# Nanobody mutations at the surface of ARL11

The target is ADP-ribosylation factor-like protein 11 (ARL11): MGSVNSRGHKAQVVMLGLDCAGKTTILYKLKGNRLVDTLPTVGFNVEPLEAPGHVSLTLWDIGGQTQLRATWKDYLEGIDLLVYVLDSTDEARLPEAVAELEEVLEDPNMAGVPFLVLANKQEAPDALPLLEIRNRLDLERFQDHCWELRACSALTGQGLQEARQSLLHLLRS

The starting nanobody binder, numbered sequentially rather than by an antibody scheme: QVQLVESGGGLVQAGGSLRLSCAASGSDFSTNRTGWYRQAPGKQRELVAAIIASGRIFYADSVKGRFTLSRDNAKNTVYLQMNSLKPEDTAVYYCNVREGINYWGQGTQVTVSS

Computed backbone of the complex, before any changes:
């Protein structure tokens, strides 16, 4: 009997990523198929999400503008899963996005915590292919974490069912 | 209190080199994420190069192979060696350290003439 997964426990899922990656849109689509126009998140959004098997989630969508990123570490205490959202069309900032992800993963609160990378905006014609994103991220280095990388489009909803399934799978790890 | 002082900017011909320096007081570069950002007129501030806490160094694609970020812990100073400069590198360059919050220097102008 694992006390962490006992009835009544709410898994803490933190969603990070650079500004304009589509985090807030993904948040609301995961709650209930709602299209949300893009606005930069100032601070954070927190939403409960119910999942099969009596698992409840608290999803934290944290603002990704440069000045706000210094606060990301404040949300990592007690985290059960990191969701990291990339803008697949923003090749110019991909090195920045990778640097931010690696710094988050090095935080002591992230020790052994699983993570899901969502390559968002894959519907766009100028989106980087998932293989290229995988190569740029070089995630195989993180042998001490369970992780997945998924393509998705918050705009069309494509890939979001698979993202939800990955999220739930990683929480059991 | 954290203070960052950039130096080394100026006017240089395309193909030339500059070395930017950033000296810190009130923060220790050896254990904190540090780096350089730049902002051209009418554009958003963008990452140029960063050393994250583990010591790994990241570069923007546009500068990789031409710019080198280094750190002198004894002087609490970071450097940006900029070689093979292009007119598109023209911007104000800002030193940054992340310690609880983001701290920024005042910026130093780099202008690359064609």

Nothing here is measured in a laboratory: every structure and every mutation's effect is a computed prediction.

## The CDR1 and CDR3 loops

The first mutant changes binder Arg33 to Ser and Arg98 to Leu, and predicted affinity decreases sharply. In the parent sequence, both arginines form salt bridges with target Glu100 and Glu103, and Arg98 also lies against target Ala70. The mutant cannot be placed reliably on the target. Losing positive charge opposite an acidic patch is the likely cause, though the two mutations cannot be separated here.

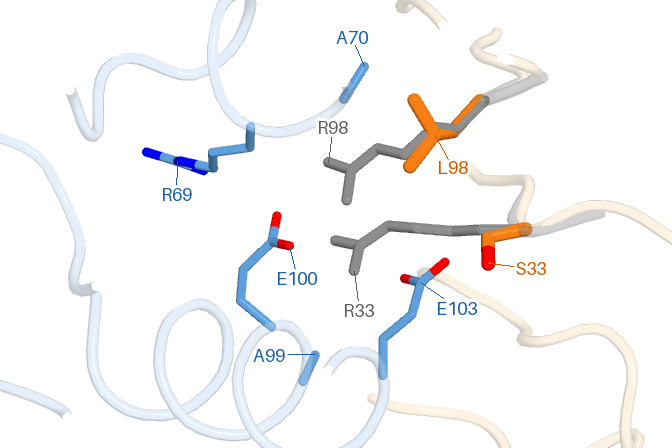
Arg33 to Ser and Arg98 to Leu, overlaid on the parent pose near target Glu100 and Glu103, with old side chains gray, new ones orange and target residues blue. These views use one predicted model apiece and draw its polar contacts as dashes; the discussion ignores those that don't recur across predictions.

Changing binder Phe29 to Val and Ile101 to Ala is predicted to stabilize the complex. Position 29 has no consistent target contact before or after, and position 101 only grazes target Ala70 in either form. The contacts do not explain the gain, and neither mutation can take individual credit. Both enter the parent sequence.

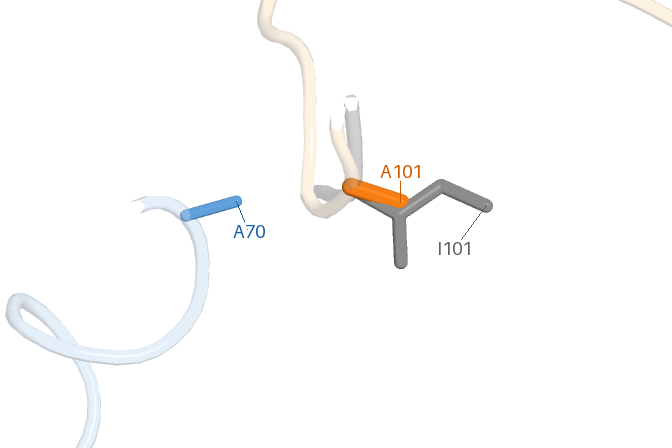
Ile101 to Ala beside target Ala70.

With binder Asn102 changed to Ser, predicted binding is weaker. Asparagine forms a hydrogen bond to the backbone of target Thr66, whereas the shorter serine merely brushes target Ala70. Elsewhere, binder Ile52 loses its packing against target Glu103. These losses may contribute, but they do not establish the cause. The parent keeps Asn102.

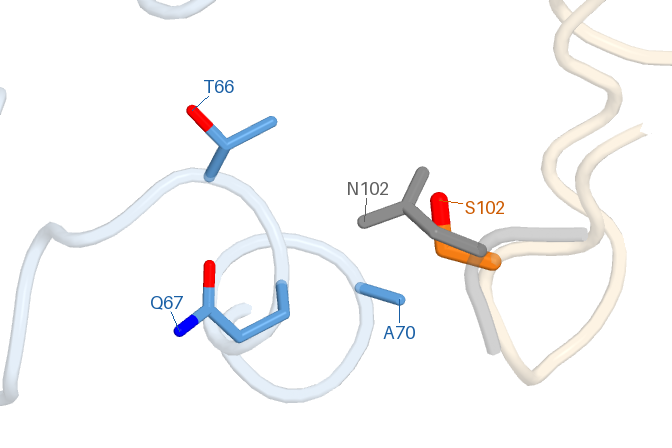
Asn102 to Ser near target Thr66, Gln67 and Ala70.

## The CDR2 region

Mutating binder Ile52 to Ser makes the modelled interaction much weaker. Isoleucine rests against target Glu102 and Glu103, while the serine mutant has no dependable bound arrangement. Glutamate carries nonpolar methylene groups behind its charged tip, so even an acidic surface can support hydrophobic packing. A small, polar serine probably covers too little of it, and Ile52 stays.

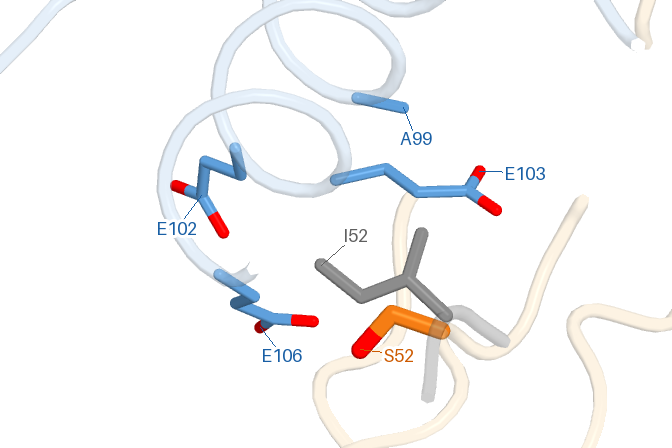
Ile52 to Ser facing target Ala99, Glu102, Glu103 and Glu106.

Binder Tyr59 to Gly also gives a far lower predicted affinity. The tyrosine has only marginal contact with target Pro95, yet without it the binding mode becomes uncertain. Direct contacts explain little here. Glycine removes the ring and frees the backbone, which may unsettle neighbouring binder Phe58 where it meets the target. The parent is unchanged.

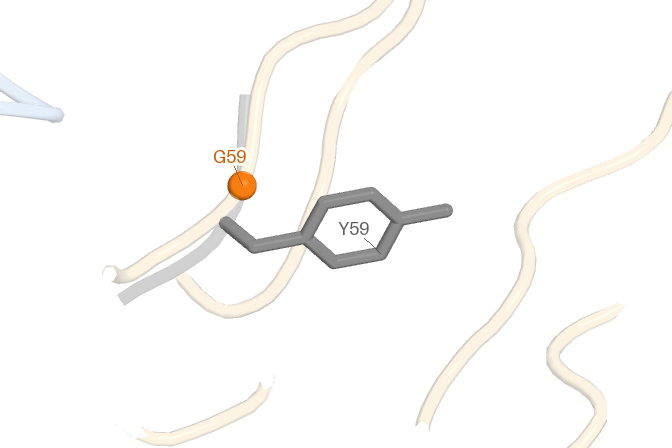
Tyr59 to Gly, with no target residue close enough to be drawn.

## CDR3 and the surface around target Ala70

Replacing binder Arg98 with Ile is predicted to destabilize the complex severely. Arginine lies along target Arg69 and Ala70 and pairs its charge with target Glu100 and Glu103. Isoleucine is shorter and uncharged, and no convincing complex emerges. This single mutation isolates the importance of Arg98, probably reflecting both its reach and its charge, and the arginine is retained.

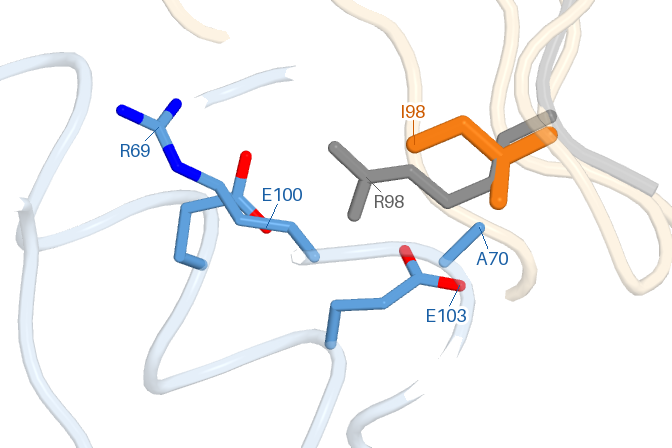
Arg98 to Ile among target Arg69, Ala70, Glu100 and Glu103.

For binder Gly100 to Leu, predicted affinity decreases steeply. Glycine sits lightly against target Ala70 and Lys73, and leucine keeps only the faint Ala70 contact. The nanobody shifts, separating binder Ile52 from target Glu103 and binder Arg98 from target Arg69. The loop may lack room for a large side chain, or need a backbone conformation that glycine allows. Gly100 remains.

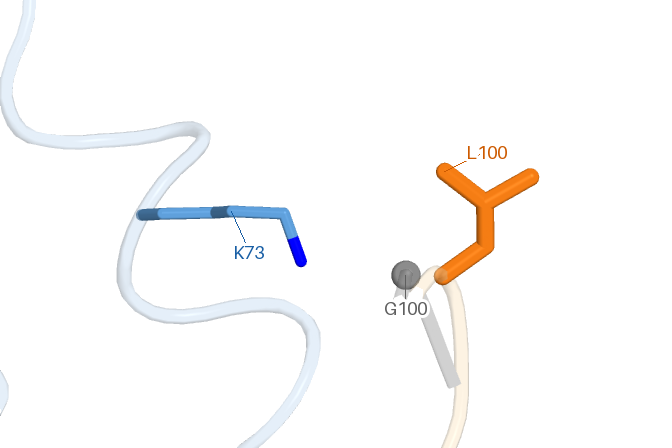
Gly100 to Leu next to target Lys73.

## The glutamate-rich helix

Binder Thr31 to Lys together with Ile52 to Leu yields a higher predicted affinity. Neither residue at position 31 makes a lasting target contact. Leucine keeps isoleucine's packing against target Glu102 and Glu103 and extends it to Glu106, although binder Ser54 loses a backbone hydrogen bond to that glutamate. Leucine branches farther from the backbone and may fit the helix better, while lysine could add distant electrostatic attraction. This pair alone cannot distinguish those effects, and both mutations are carried forward.

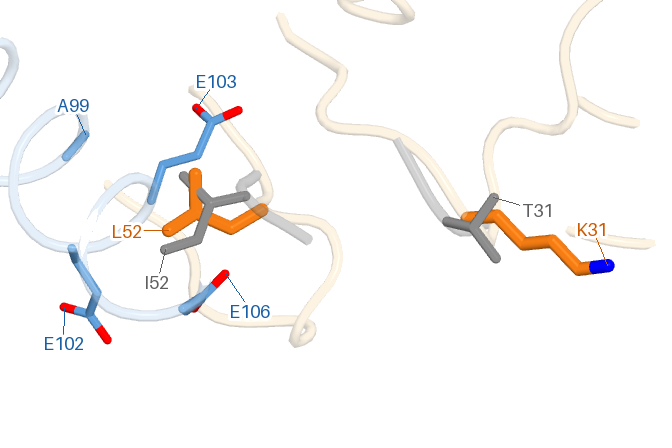
Thr31 to Lys and Ile52 to Leu, with target Ala99, Glu102, Glu103 and Glu106.

When binder Ser54 goes to Asp and Phe58 to Thr, the modelled interaction gets far weaker. In the parent, Ser54 contacts and hydrogen bonds to target Glu106, and Phe58 covers target Val98, Ala99 and Glu102. The mutant's placement is unreliable. Aspartate would put negative charge beside a glutamate, and threonine offers much less nonpolar surface than a phenyl ring. Either could be responsible, and neither is kept.

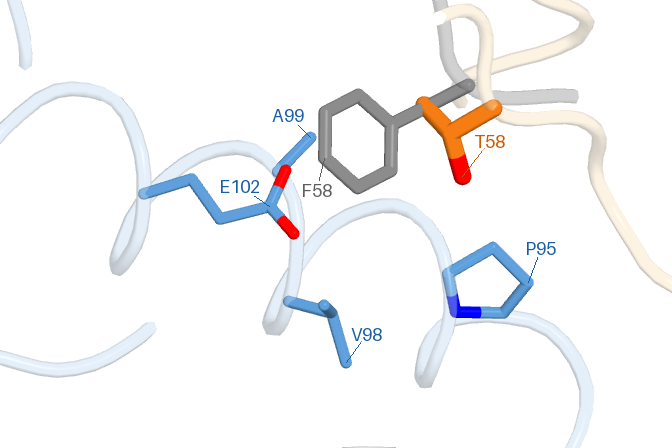
Phe58 to Thr opposite target Pro95, Val98, Ala99 and Glu102.

Combining binder Arg33 to Tyr with Arg56 to Asn lowers predicted affinity greatly. Arg33 normally bridges to target Glu100 and Glu103, and Arg56 to target Glu102, despite the like charge of nearby target Arg141. The mutant has no well-defined position on the target. Its neutral side chains can form hydrogen bonds but presumably cannot replace the ionic attraction. Both arginines stay, with their individual contributions unresolved.

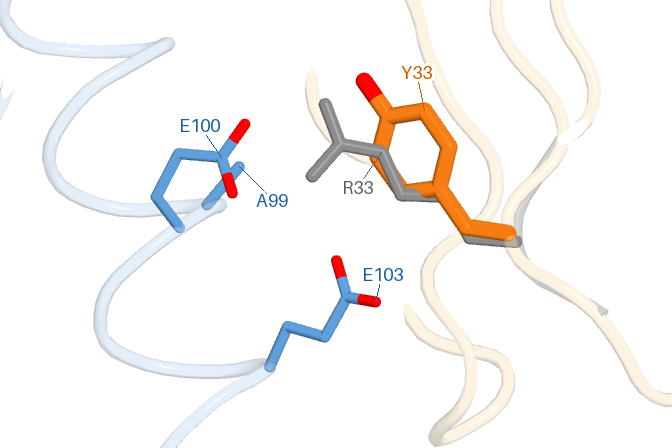
Arg33 to Tyr, overlaid on the parent pose near target Ala99, Glu100 and Glu103.

Predicted binding is weaker when binder Leu52 returns to Ile. Both isomers contact target Glu102, Glu103 and Glu106 in this background, and isoleucine even restores the backbone hydrogen bond from binder Ser54 to Glu106. The contacts therefore do not explain the drop, which may reflect finer differences in shape. Because Lys31 is present in both sequences, this comparison isolates a preference for leucine, which the parent retains.

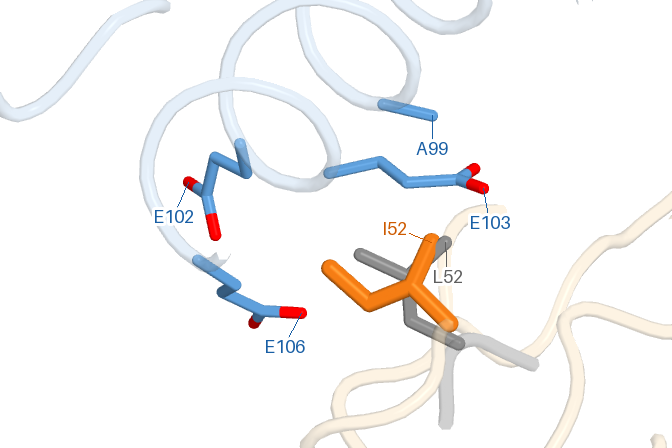
Leu52 to Ile against target Ala99, Glu102, Glu103 and Glu106.

The mutant carrying binder Phe58 to Tyr and Arg98 to Tyr is predicted to destabilize the complex strongly. Phe58 had rested on target Val98, Ala99 and Glu102, while Arg98 had contacted target Arg69 and Ala70 and formed salt bridges with Glu100 and Glu103. No trustworthy arrangement replaces these. Given the earlier isoleucine result, losing Arg98 could be sufficient, so this says little about Tyr58. Neither mutation is adopted.

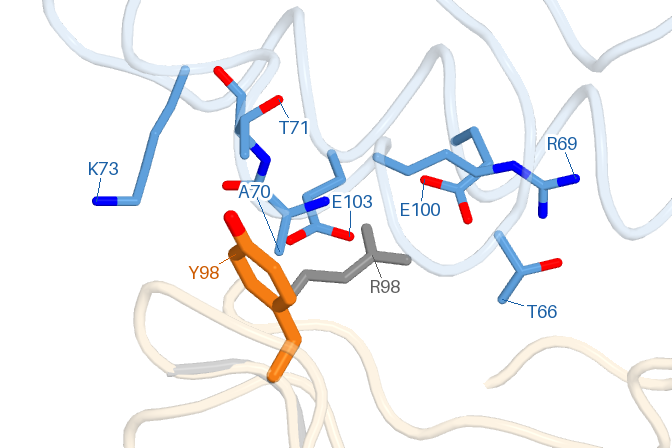
Arg98 to Tyr, overlaid on the parent pose near target Arg69, Ala70, Glu100 and Glu103.

Pairing binder Leu52 to Ile with Phe58 to Tyr leaves predicted affinity much lower. Tyrosine preserves the ring's contacts with target Val98, Ala99 and Glu102 and adds hydrogen bonds to target Glu102 and Arg141. Position 52, however, now reaches only Glu102, losing Glu103 and Glu106. Isoleucine alone cost less, which suggests that the hydroxyl adds a penalty in this combination. Extra hydrogen bonds need not compensate for lost packing, and the parent stands.

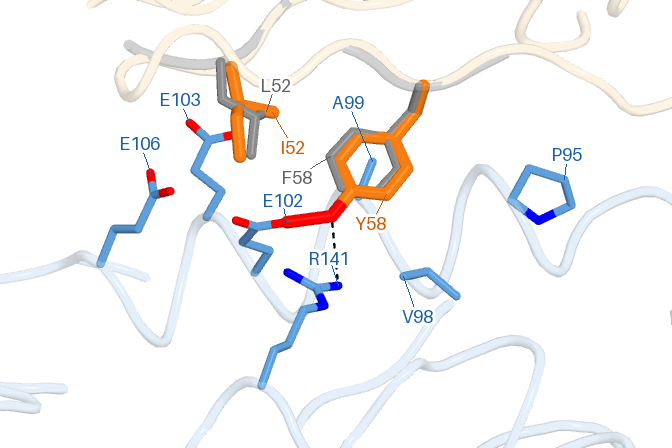
Phe58 to Tyr and Leu52 to Ile, with target Val98, Ala99, Glu102, Glu103, Glu106 and Arg141.

With binder Leu52 changed to Val and Phe58 to Leu, predicted binding is far weaker. The parent residues together cover the target helix from Val98 to Glu106, whereas the mutant's docking is uncertain. Both replacements are hydrophobic but smaller, so size and shape appear to matter as well as nonpolar character. The loss cannot be assigned to one position, and neither change is kept.

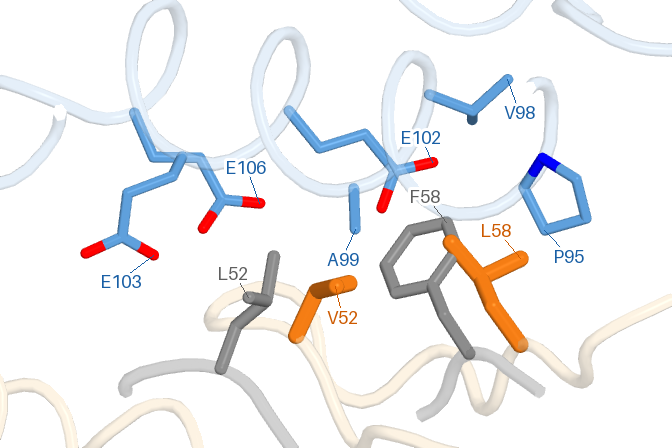
Leu52 to Val and Phe58 to Leu along target Val98, Ala99, Glu102, Glu103 and Glu106.

Binder Arg56 to Trp plus Phe58 to Arg produces a large decrease in predicted affinity. The parent's salt bridge from Arg56 to target Glu102 and ring contacts with target Val98 and Ala99 give way to an unresolved binding mode. The pair still offers an aromatic ring and a positive charge, but in exchanged places, suggesting that location matters more than composition. The parent again stays.

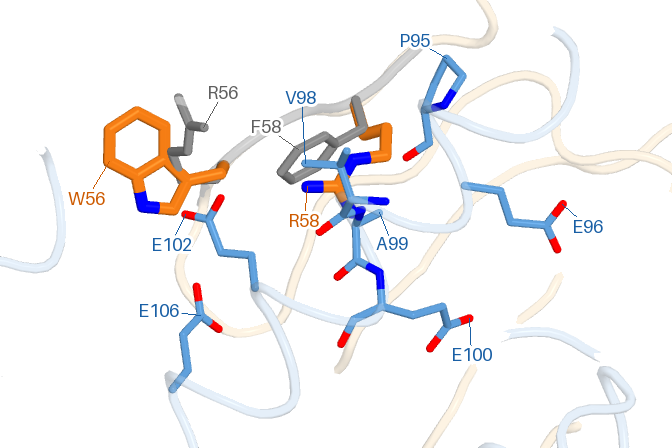
Arg56 to Trp and Phe58 to Arg, overlaid on the parent pose near target Val98, Ala99 and Glu102.

## The edge near target Thr66

Changing binder Asn102 to Asp makes the modelled interaction stronger. Asparagine's hydrogen bond to the target Thr66 backbone disappears, leaving aspartate in light contact with target Thr66 and Ala70. Binder Leu52 also loses its packing against target Glu106. These contacts do not account for the improvement. Since serine and aspartate both lose the hydrogen bond with opposite outcomes, that bond alone cannot decide the preference. Asp102 joins the parent sequence.

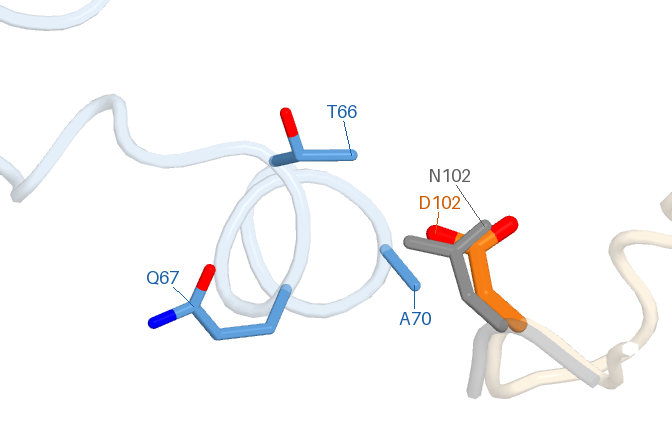
Asn102 to Asp near target Thr66, Gln67 and Ala70.

## What the predictions favor on ARL11

The best design carries Val29, Lys31, Leu52, Ala101 and Asp102. Its interface is modelled with confidence, and its predicted affinity is far higher than that of the starting nanobody.

Its sequence is: QVQLVESGGGLVQAGGSLRLSCAASGSDVSKNRTGWYRQAPGKQRELVAAILASGRIFYADSVKGRFTLSRDNAKNTVYLQMNSLKPEDTAVYYCNVREGADYWGQGTQVTVSS

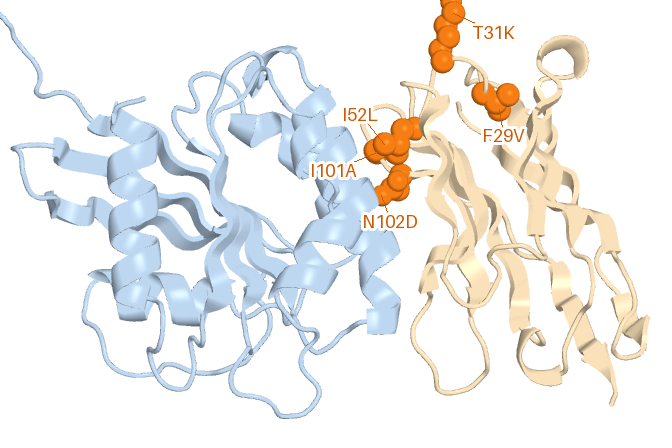
The final complex, with the target pale blue, the binder pale orange and side chains that differ from the start as orange spheres.

The predictions favor long, positively charged side chains facing the acidic helix: binder Arg33 and Arg98 opposite target Glu100 and Glu103, and Arg56 opposite target Glu102. The evidence is clearest for Arg98, as the others change only in pairs.

Alongside these charges, they favor fitted nonpolar packing, with binder Leu52 against target Glu102 and Glu103 and Phe58 over target Val98 and Ala99. Binder Ser54 supplies a small, neutral hydrogen-bonding partner for target Glu106. Phe58 and Ser54 likewise change only in pairs.

Framework contacts persist but are untested: binder Leu47 with target Glu96, Trp104 with target Thr66, and a salt bridge from Asp61 to target Arg136, despite nearby target Glu91. At the margins, the predictions favor binder Tyr59, Gly100 and Asp102, although these make little direct contact.

The changes to avoid, on these predictions, are removing the interface arginines, shrinking the side chains at binder positions 52 and 58, adding bulk at binder position 100, and stripping position 59 to glycine.